The binder, a nanobody, covers a surface of a transcriptional regulator-like protein from Ramlibacter where several helices meet a long loop near the C-terminus. The patch is largely hydrophobic, with a few charged side chains.

Target sequence: MAKVPSKALQVLAANLERLIAEHKELNSQPKLAAAAKIDQKTVYRIVTKQNEPSTDKLEKLAKALGVQTWQLLVPGLKPGALPELAVKETSEV

Starting binder sequence: QVQLQESGGGLVQPGGSLRLSCAASGSTFGIELMGWYRQVPGKERELVATITSDDFTLFADSARGRFTISRGNAKNTVYLQMNNLKPEDTAVYYCWSLKEGDGYTLTWGQGTQVTVSS

Predicted complex (target, then binder):
């Protein structure tokens, strides 16, 4: 029956809605689905929090949207706003 | 402020296993994601595994099927179980965390060396 969506799915759905709404070219679910090579109903089910995507589908969505996959799971994701993962570099001996 | 302490690295033969640990301390409320990345000298860093606060996981292709990521009871410790290790897994492994507050803060540790050599 209906279940409470996981926090991860809630975050993902909200991020996808925001990214689609703000995207210059992929600004609708059908356009995102086509670019990601994912069935349109699958994108709809993710955005409406009905199904968690497989890792493969999540990677395809991230690639199409120009973000890293892990970033889709960050609450409140804005393109280009997240800090880049960086190693603390120390060359001191 | 969050401090991360990695442990569990070492030297292992191909096909072997290691379990890395990462303990988060300090102001750990609001950590949304934790994970591991690795740095091979001369190559770009690679995100290996990510775990969300509700245990959703992601893995790099190179790790999928061989590595698992999990949390300890207190949820401020994560583990990376690495099985069937290969020479190409040789790297410094860094734990990282993403904390939410007024913005996002990304923190990482000092790293632990994993060497896979015959």
């Amino acid at each position: 029956m209906a279940k409470v969506p996981s926090k991860a799915l809630q975050v993902l759905a909200a991020n996808l809605e925001r990214l689609i709404a703000e995207h210059k070219e992929l600004n609708s679910q059908p356009k995102l689905a086509a670019a990601a090579k994912i069935d349109q109903k699958t994108v709809y089910r993710i955005v409406t929090k009905q199904n968690e995507p497989s890792t493969d589908k999540l990677e395809k969505l991230a690639k199409a949207l120009g973000v890293q996959t892990w970033q889709l799971l960050v609450p409140g994701l804005k393109p280009g706003a997240l800090p880049e993962l960086a190693v603390k570099e120390t060359s001191e001996v | 402020q969050v401090q991360l302490q990695e442990s569990g690295g070492g030297l292992v033969q191909p096909g072997g296993s290691l379990r890395l640990s990462c303990a988060a301390s300090g102001s750990t409320f609001g950590i949304e994601l934790m994970g591991w990345y690795r740095q091979v000298p001369g190559k770009e860093r690679e995100l290996v595994a990510t775990i969300t606060s509700d245990d959703f996981t992601l893995f790099a292709d190179s790790a999928r099927g061989r590595f698992t990521i999990s949390r300890g009871n207190a949820k401020n410790t994560v583990y990376l179980q690495m099985n069937n290790l290969k020479p190409e897994d040789t790297a410094v492994y860094y734990c990282w965390s993403l904390k939410e507050g007024d913005g996002y803060t990304l923190t990482w540790g000092q790293g632990t060396q994993v060497t896979v050599s015959s």

Residues are numbered sequentially along each chain, not by an antibody scheme. At the start, CDR1 and CDR2 lie mainly against the helical part of the target, around K7, A8 and L73, while CDR3 follows the loop from V74 to L85. All structures and outcomes here come from computation, not from measurement. Each design is made from, and compared with, the best so far, called the template.

## Design 1: S53R

S53R, in CDR2, is predicted to be harmful. The serine only grazes target K7, and the arginine finds no stable partner. The binder shifts, losing the salt bridge from its E32 to target K7 and some packing on target L73 and V74. A long, positive side chain may be unwelcome beside the lysine.

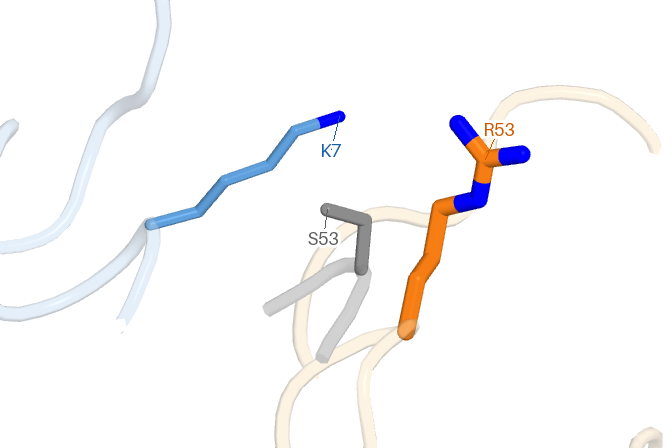
S53R near target K7, with the old side chain in gray, the new one in orange and the target residue in blue. Each close-up shows one of several predicted models, with close polar atoms joined by dashes; a bond that most other predictions lack is treated as absent in the text.

## Design 2: E32Y

With E32Y in CDR1, computed binding goes down. The glutamate pairs with target K7 and rests against P75, whereas the tyrosine simply leans on K7. The binder moves, gaining backbone hydrogen bonds with target T55 but giving up contacts with W70, L73 and V74, apparently a poor exchange.

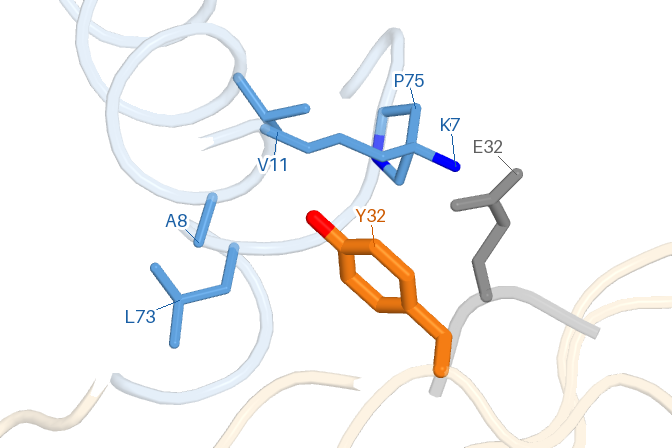
E32Y with target K7, A8, V11, L73 and P75.

## Design 3: D54N and F56V

The design carrying D54N and F56V in CDR2 is expected to be a far weaker binder. In the template, D54 hydrogen-bonds to the backbone of target K7 and A8, and F56 lies against target A8, E52, L58 and L73. The variant cannot be placed reliably. Loss of the charge, the ring or both could be responsible.

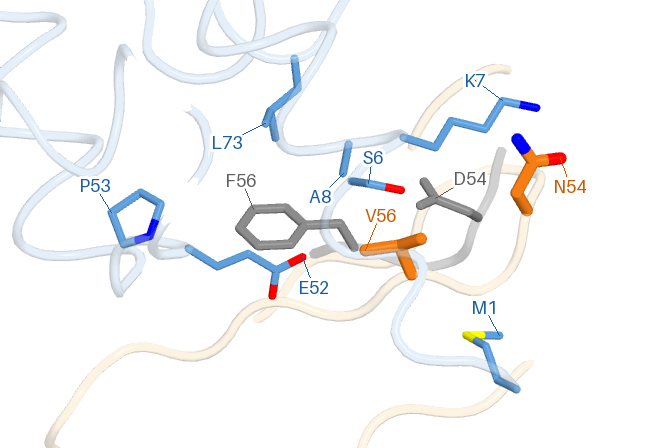
D54N and F56V among target residues including K7, A8, E52 and L73.

## Design 4: T52D

T52D, in CDR2, is predicted to be harmless but brings no gain, so the template stays. The threonine sits against target L73, while the aspartate just brushes A8. Because the binder adopts a different pose, this says little about how the original site tolerates a charge.

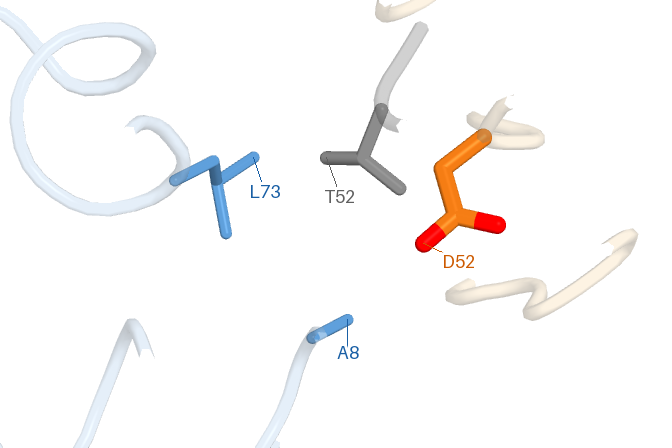
T52D beside target A8 and L73.

## Design 5: E100Q

Computed binding goes up with E100Q in CDR3. The glutamate hardly reaches target P75, but the glutamine rests on it and hydrogen-bonds to its backbone. An amide can donate a hydrogen bond to a carbonyl where a carboxylate cannot, which may explain the gain. Binder R45, Y104 and L106 also add contacts along the target loop. This design becomes the template.

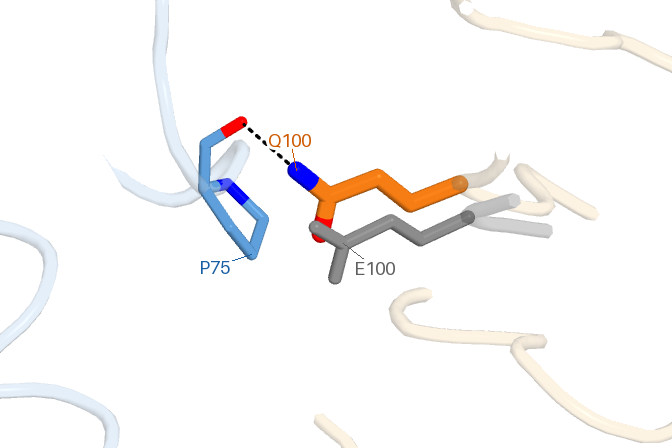
E100Q next to target P75.

## Design 6: Y104E

Y104E, in CDR3, underperforms badly in silico. The tyrosine lies on target V74 and P83 and hydrogen-bonds to the backbone of P75, G76 and L77. With glutamate, no dependable pose emerges. A charged side chain with no ring probably suits this largely nonpolar loop poorly.

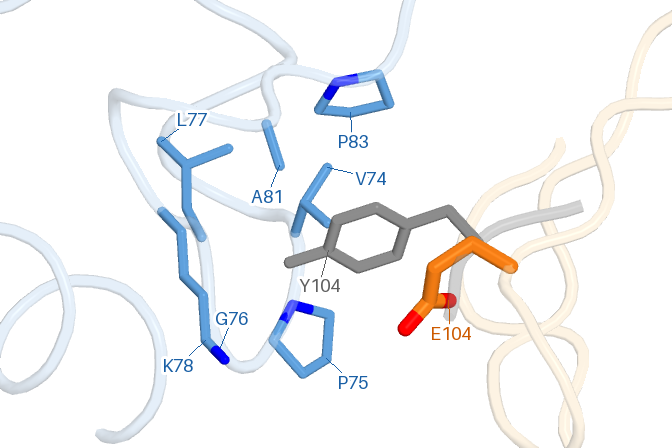
Y104E laid onto the template's pose, with target V74 to K78, A81 and P83.

## Design 7: F59N and L106I

Together, F59N in CDR2 and L106I in CDR3 are predicted to be helpful, and both enter the template. Binder position 59 remains at the margin of the interface. I106 keeps the leucine's contact with target L85 but not those with P83 and E84. Binder W108 now reaches target L85, while binder W96 leaves target W70. These contacts do not clearly explain the gain, and neither change can be credited alone.

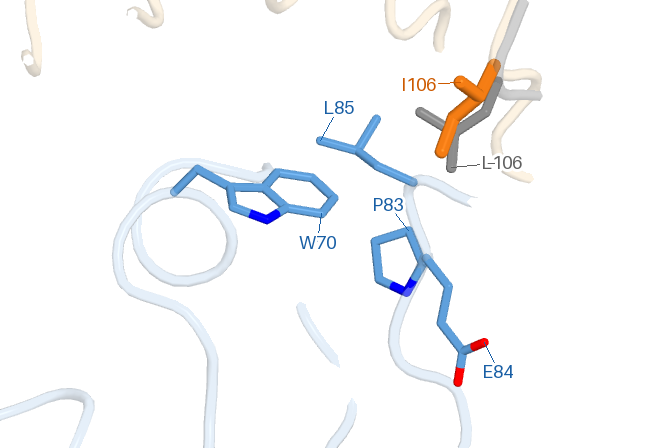
L106I with target W70, P83, E84 and L85.

## Design 8: S53G, N59E and Y104D

Combining S53G and N59E in CDR2 with Y104D in CDR3 sends computed binding sharply down. Glycine removes the hydrogen bond that S53 makes to target K7 in this template, although binder E59 gains a backbone hydrogen bond with target T55. D104 only skims target P83, losing the tyrosine's hold on V74 and P75. Design 6 makes the acid at 104 a likely contributor.

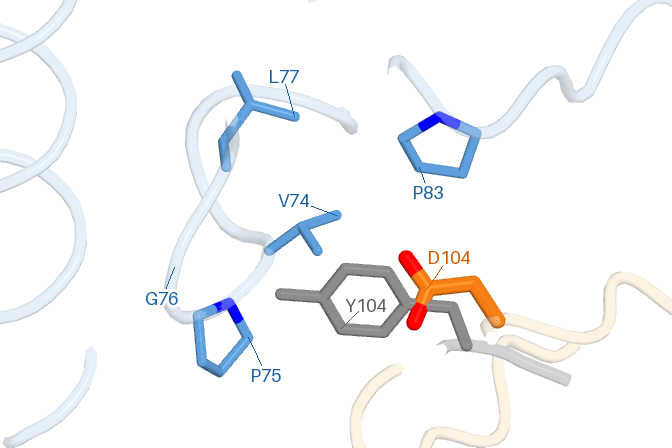
Y104D with target V74 to L77 and P83.

## Design 9: T52G

T52G, in CDR2, is predicted to be very harmful. Its contact with target L73 disappears, binder S53 loses its hydrogen bond to target K7, and binder L58 leaves target W70. T52D also gave up L73 at no cost, so that contact alone is an unlikely explanation. Glycine may instead loosen CDR2.

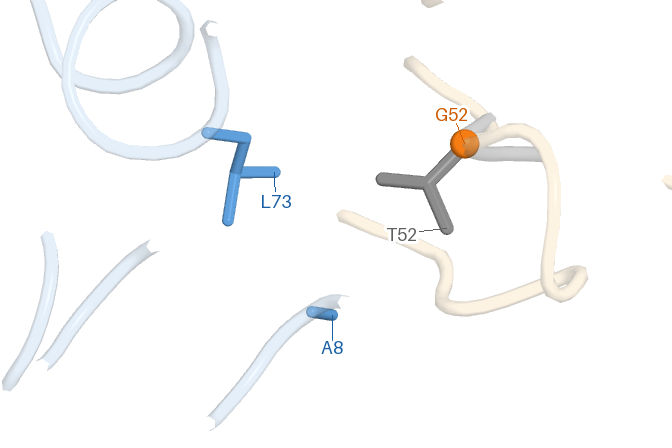
T52G beside target A8 and L73.

## Design 10: L33V and D102G

Pairing L33V in CDR1 with D102G in CDR3 is expected to give a weaker binder. The leucine fits against target L73 and V74, which the shorter valine scarcely reaches, and renewed contact between binder W96 and target W70 does not appear to compensate. Position 102 has no lasting target contact in either form.

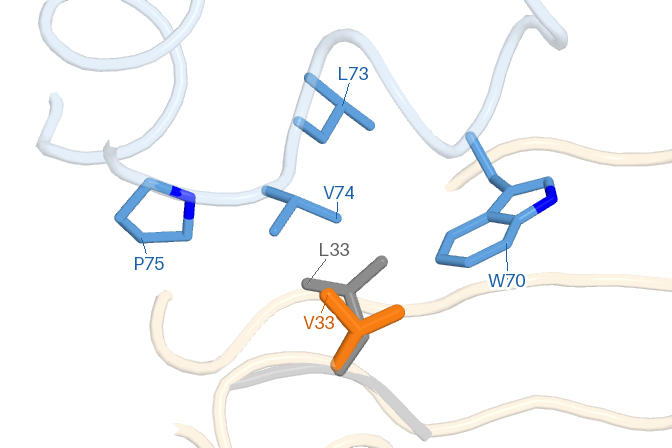
L33V with target W70, L73, V74 and P75.

## Design 11: D102G

D102G alone leaves computed binding about the same, and the template is kept. Neither aspartate nor glycine engages the target steadily. This points to L33V as the source of the loss in design 10.

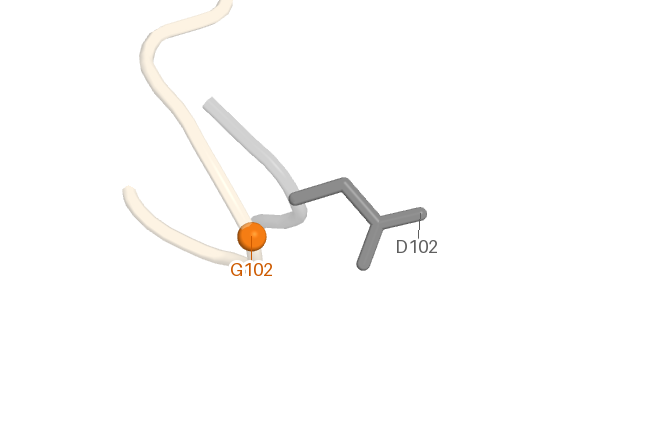
D102G, with no target residue near enough to be drawn.

## Design 12: E32F, T50I and W96T

With E32F, T50I and W96T, one in each CDR, the binder greatly underperforms in silico. F32 still touches target P75 but cannot form the salt bridge to K7. Position 50 trades a glancing contact with target W70 for one with L73, and T96 loses the tryptophan's contact with target L85. The whole pose differs, and the effects cannot be separated.

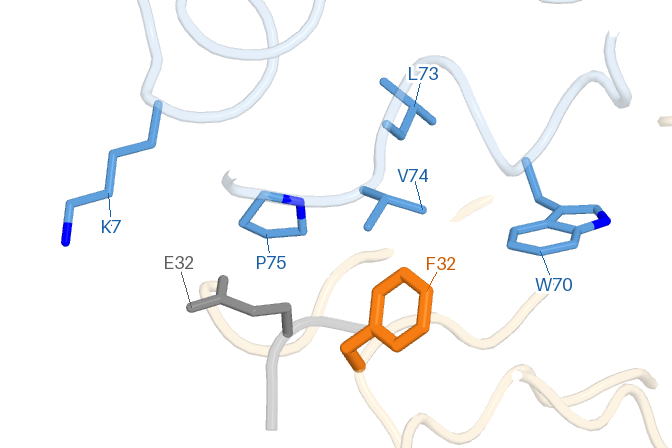
E32F with target K7, W70, L73, V74 and P75.

## Design 13: L33I, F56L and W96V

Computed binding goes far down with L33I, F56L and W96V, again spread across the CDRs. In the template, L33 covers target L73 and V74, F56 covers target A8, E52, L58 and L73, and W96 covers target L85. No trustworthy pose is found for the variant. All the replacements are hydrophobic, suggesting that size and shape matter as well.

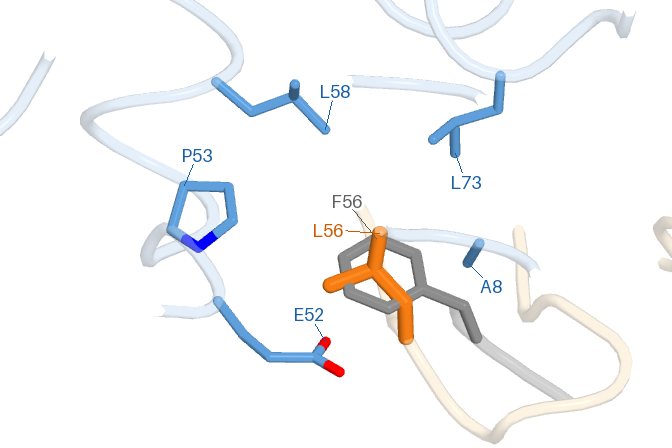
F56L with target A8, E52, P53, L58 and L73.

## Design 14: L33V, D54Y and D102G

The combination of L33V, D54Y and D102G outperforms the template in silico, and all three changes are carried forward. It differs from design 10 only by D54Y in CDR2, so the tyrosine earns the credit in this background.

The aspartate touches only target K7 and A8, hydrogen-bonding to their backbone. The tyrosine spreads across K7, A8, V11, L73 and P75 and bonds to the backbone of L73 instead. Binder V33 moves onto target W70, as does binder W96, while Y104 gains target K78 and A81, and G102 stays unengaged. The added nonpolar burial apparently outweighs the loss of the links from binder E32 and S53 to target K7 and from binder T52 to target L73.

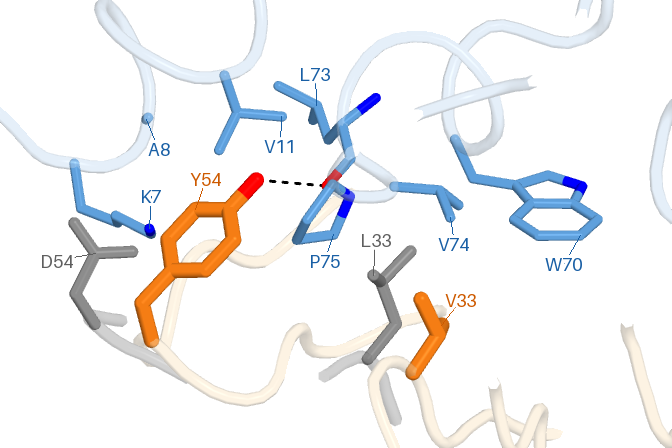
D54Y and L33V among target residues including K7, A8, V11, W70, L73 and P75.

## Design 15: F56E, L58M and Y104L

F56E and L58M in CDR2, together with Y104L in CDR3, are predicted to be severely harmful. In the template, binder F56 and L58 share target L73 and its neighbours, while Y104 holds the target loop. The variant has no reliable placement. A charge in the hydrophobic site of F56 is a plausible cause, though the other changes may contribute.

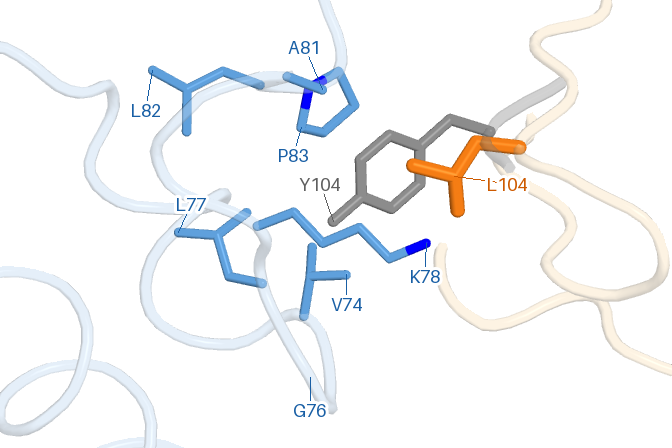
Y104L laid onto the template's pose, with target residues including K78, A81, L82 and P83.

## Design 16: Y54W and W96I

A much weaker binder is expected from Y54W in CDR2 with W96I in CDR3. W54 retains target K7 and A8 but loses V11, L73, P75 and the backbone hydrogen bond. I96 loses target L85 and only grazes W70. New hydrogen bonds from binder Y37 to target Q68 and W70 evidently fall short of replacing these contacts. Either change could account for the decline.

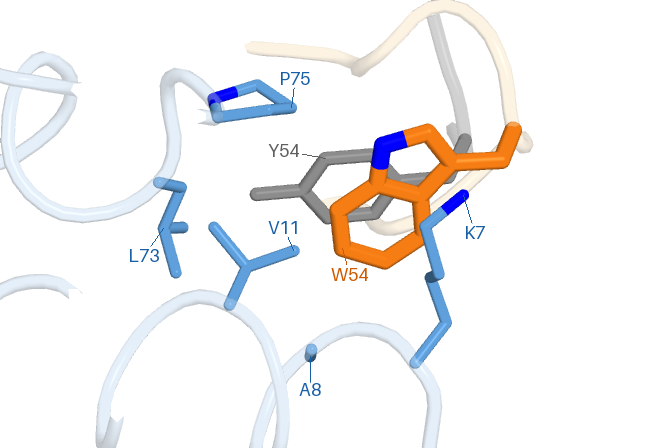
Y54W with target K7, A8, V11, L73 and P75.

## Design 17: Y104I

Y104I, in CDR3, underperforms in silico. The isoleucine keeps target A81 and L82 and adds L77, but loses P83 and the hydrogen bond to the K78 backbone. The penalty is milder than that of Y104E on an earlier template, suggesting that a hydrophobic side chain does part of the tyrosine's job.

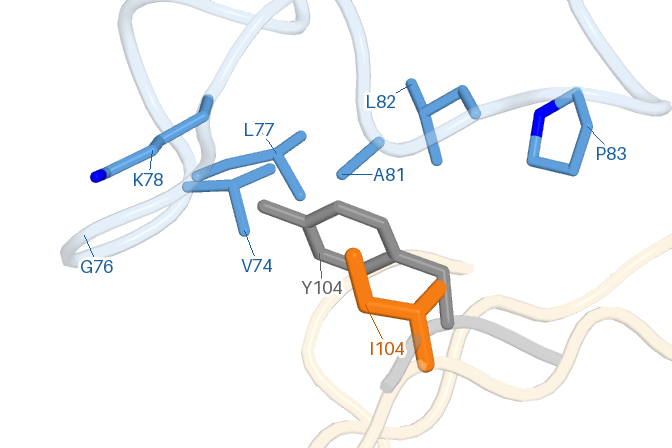
Y104I among target residues including L77, K78, A81, L82 and P83.

## The final design

Design 14 is the best overall and is expected to be a far stronger binder than the start. It carries L33V, D54Y, F59N, E100Q, D102G and L106I, and its interface is predicted with confidence.

Final binder sequence: QVQLQESGGGLVQPGGSLRLSCAASGSTFGIEVMGWYRQVPGKERELVATITSYDFTLNADSARGRFTISRGNAKNTVYLQMNNLKPEDTAVYYCWSLKQGGGYTITWGQGTQVTVSS

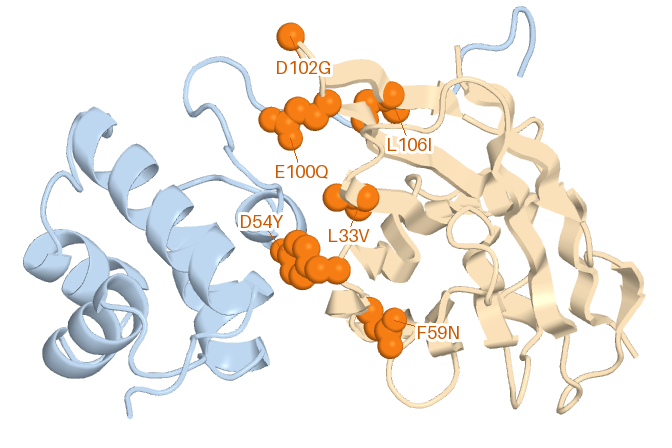
The final complex, with the target in pale blue, the binder in pale orange and side chains that differ from the start as orange spheres.

## What this target wants

On the helical part of the target, the predictions favor broad hydrophobic cover around L73 by binder Y54, F56 and L58. Tyrosine does best among the residues tried at 54, where it combines packing with a bond to the target backbone. Binder W96 spans target W70 and L85, with I106 and W108 joining it on L85. The remaining salt bridge, from binder R64 to target E59, is untested.

Along the target loop, the predictions favor neutral side chains that can hydrogen-bond to the backbone: glutamine at binder position 100 and tyrosine at 104. Position 102 accepts aspartate or glycine.

They disfavor acids at binder position 104, glycine at 52, arginine at 53 and tyrosine at 32, and valine at 33 appears costly without Y54. Every design replacing binder F56 or W96 fares far worse in silico, though always alongside other changes, so keeping both rings is the cautious choice.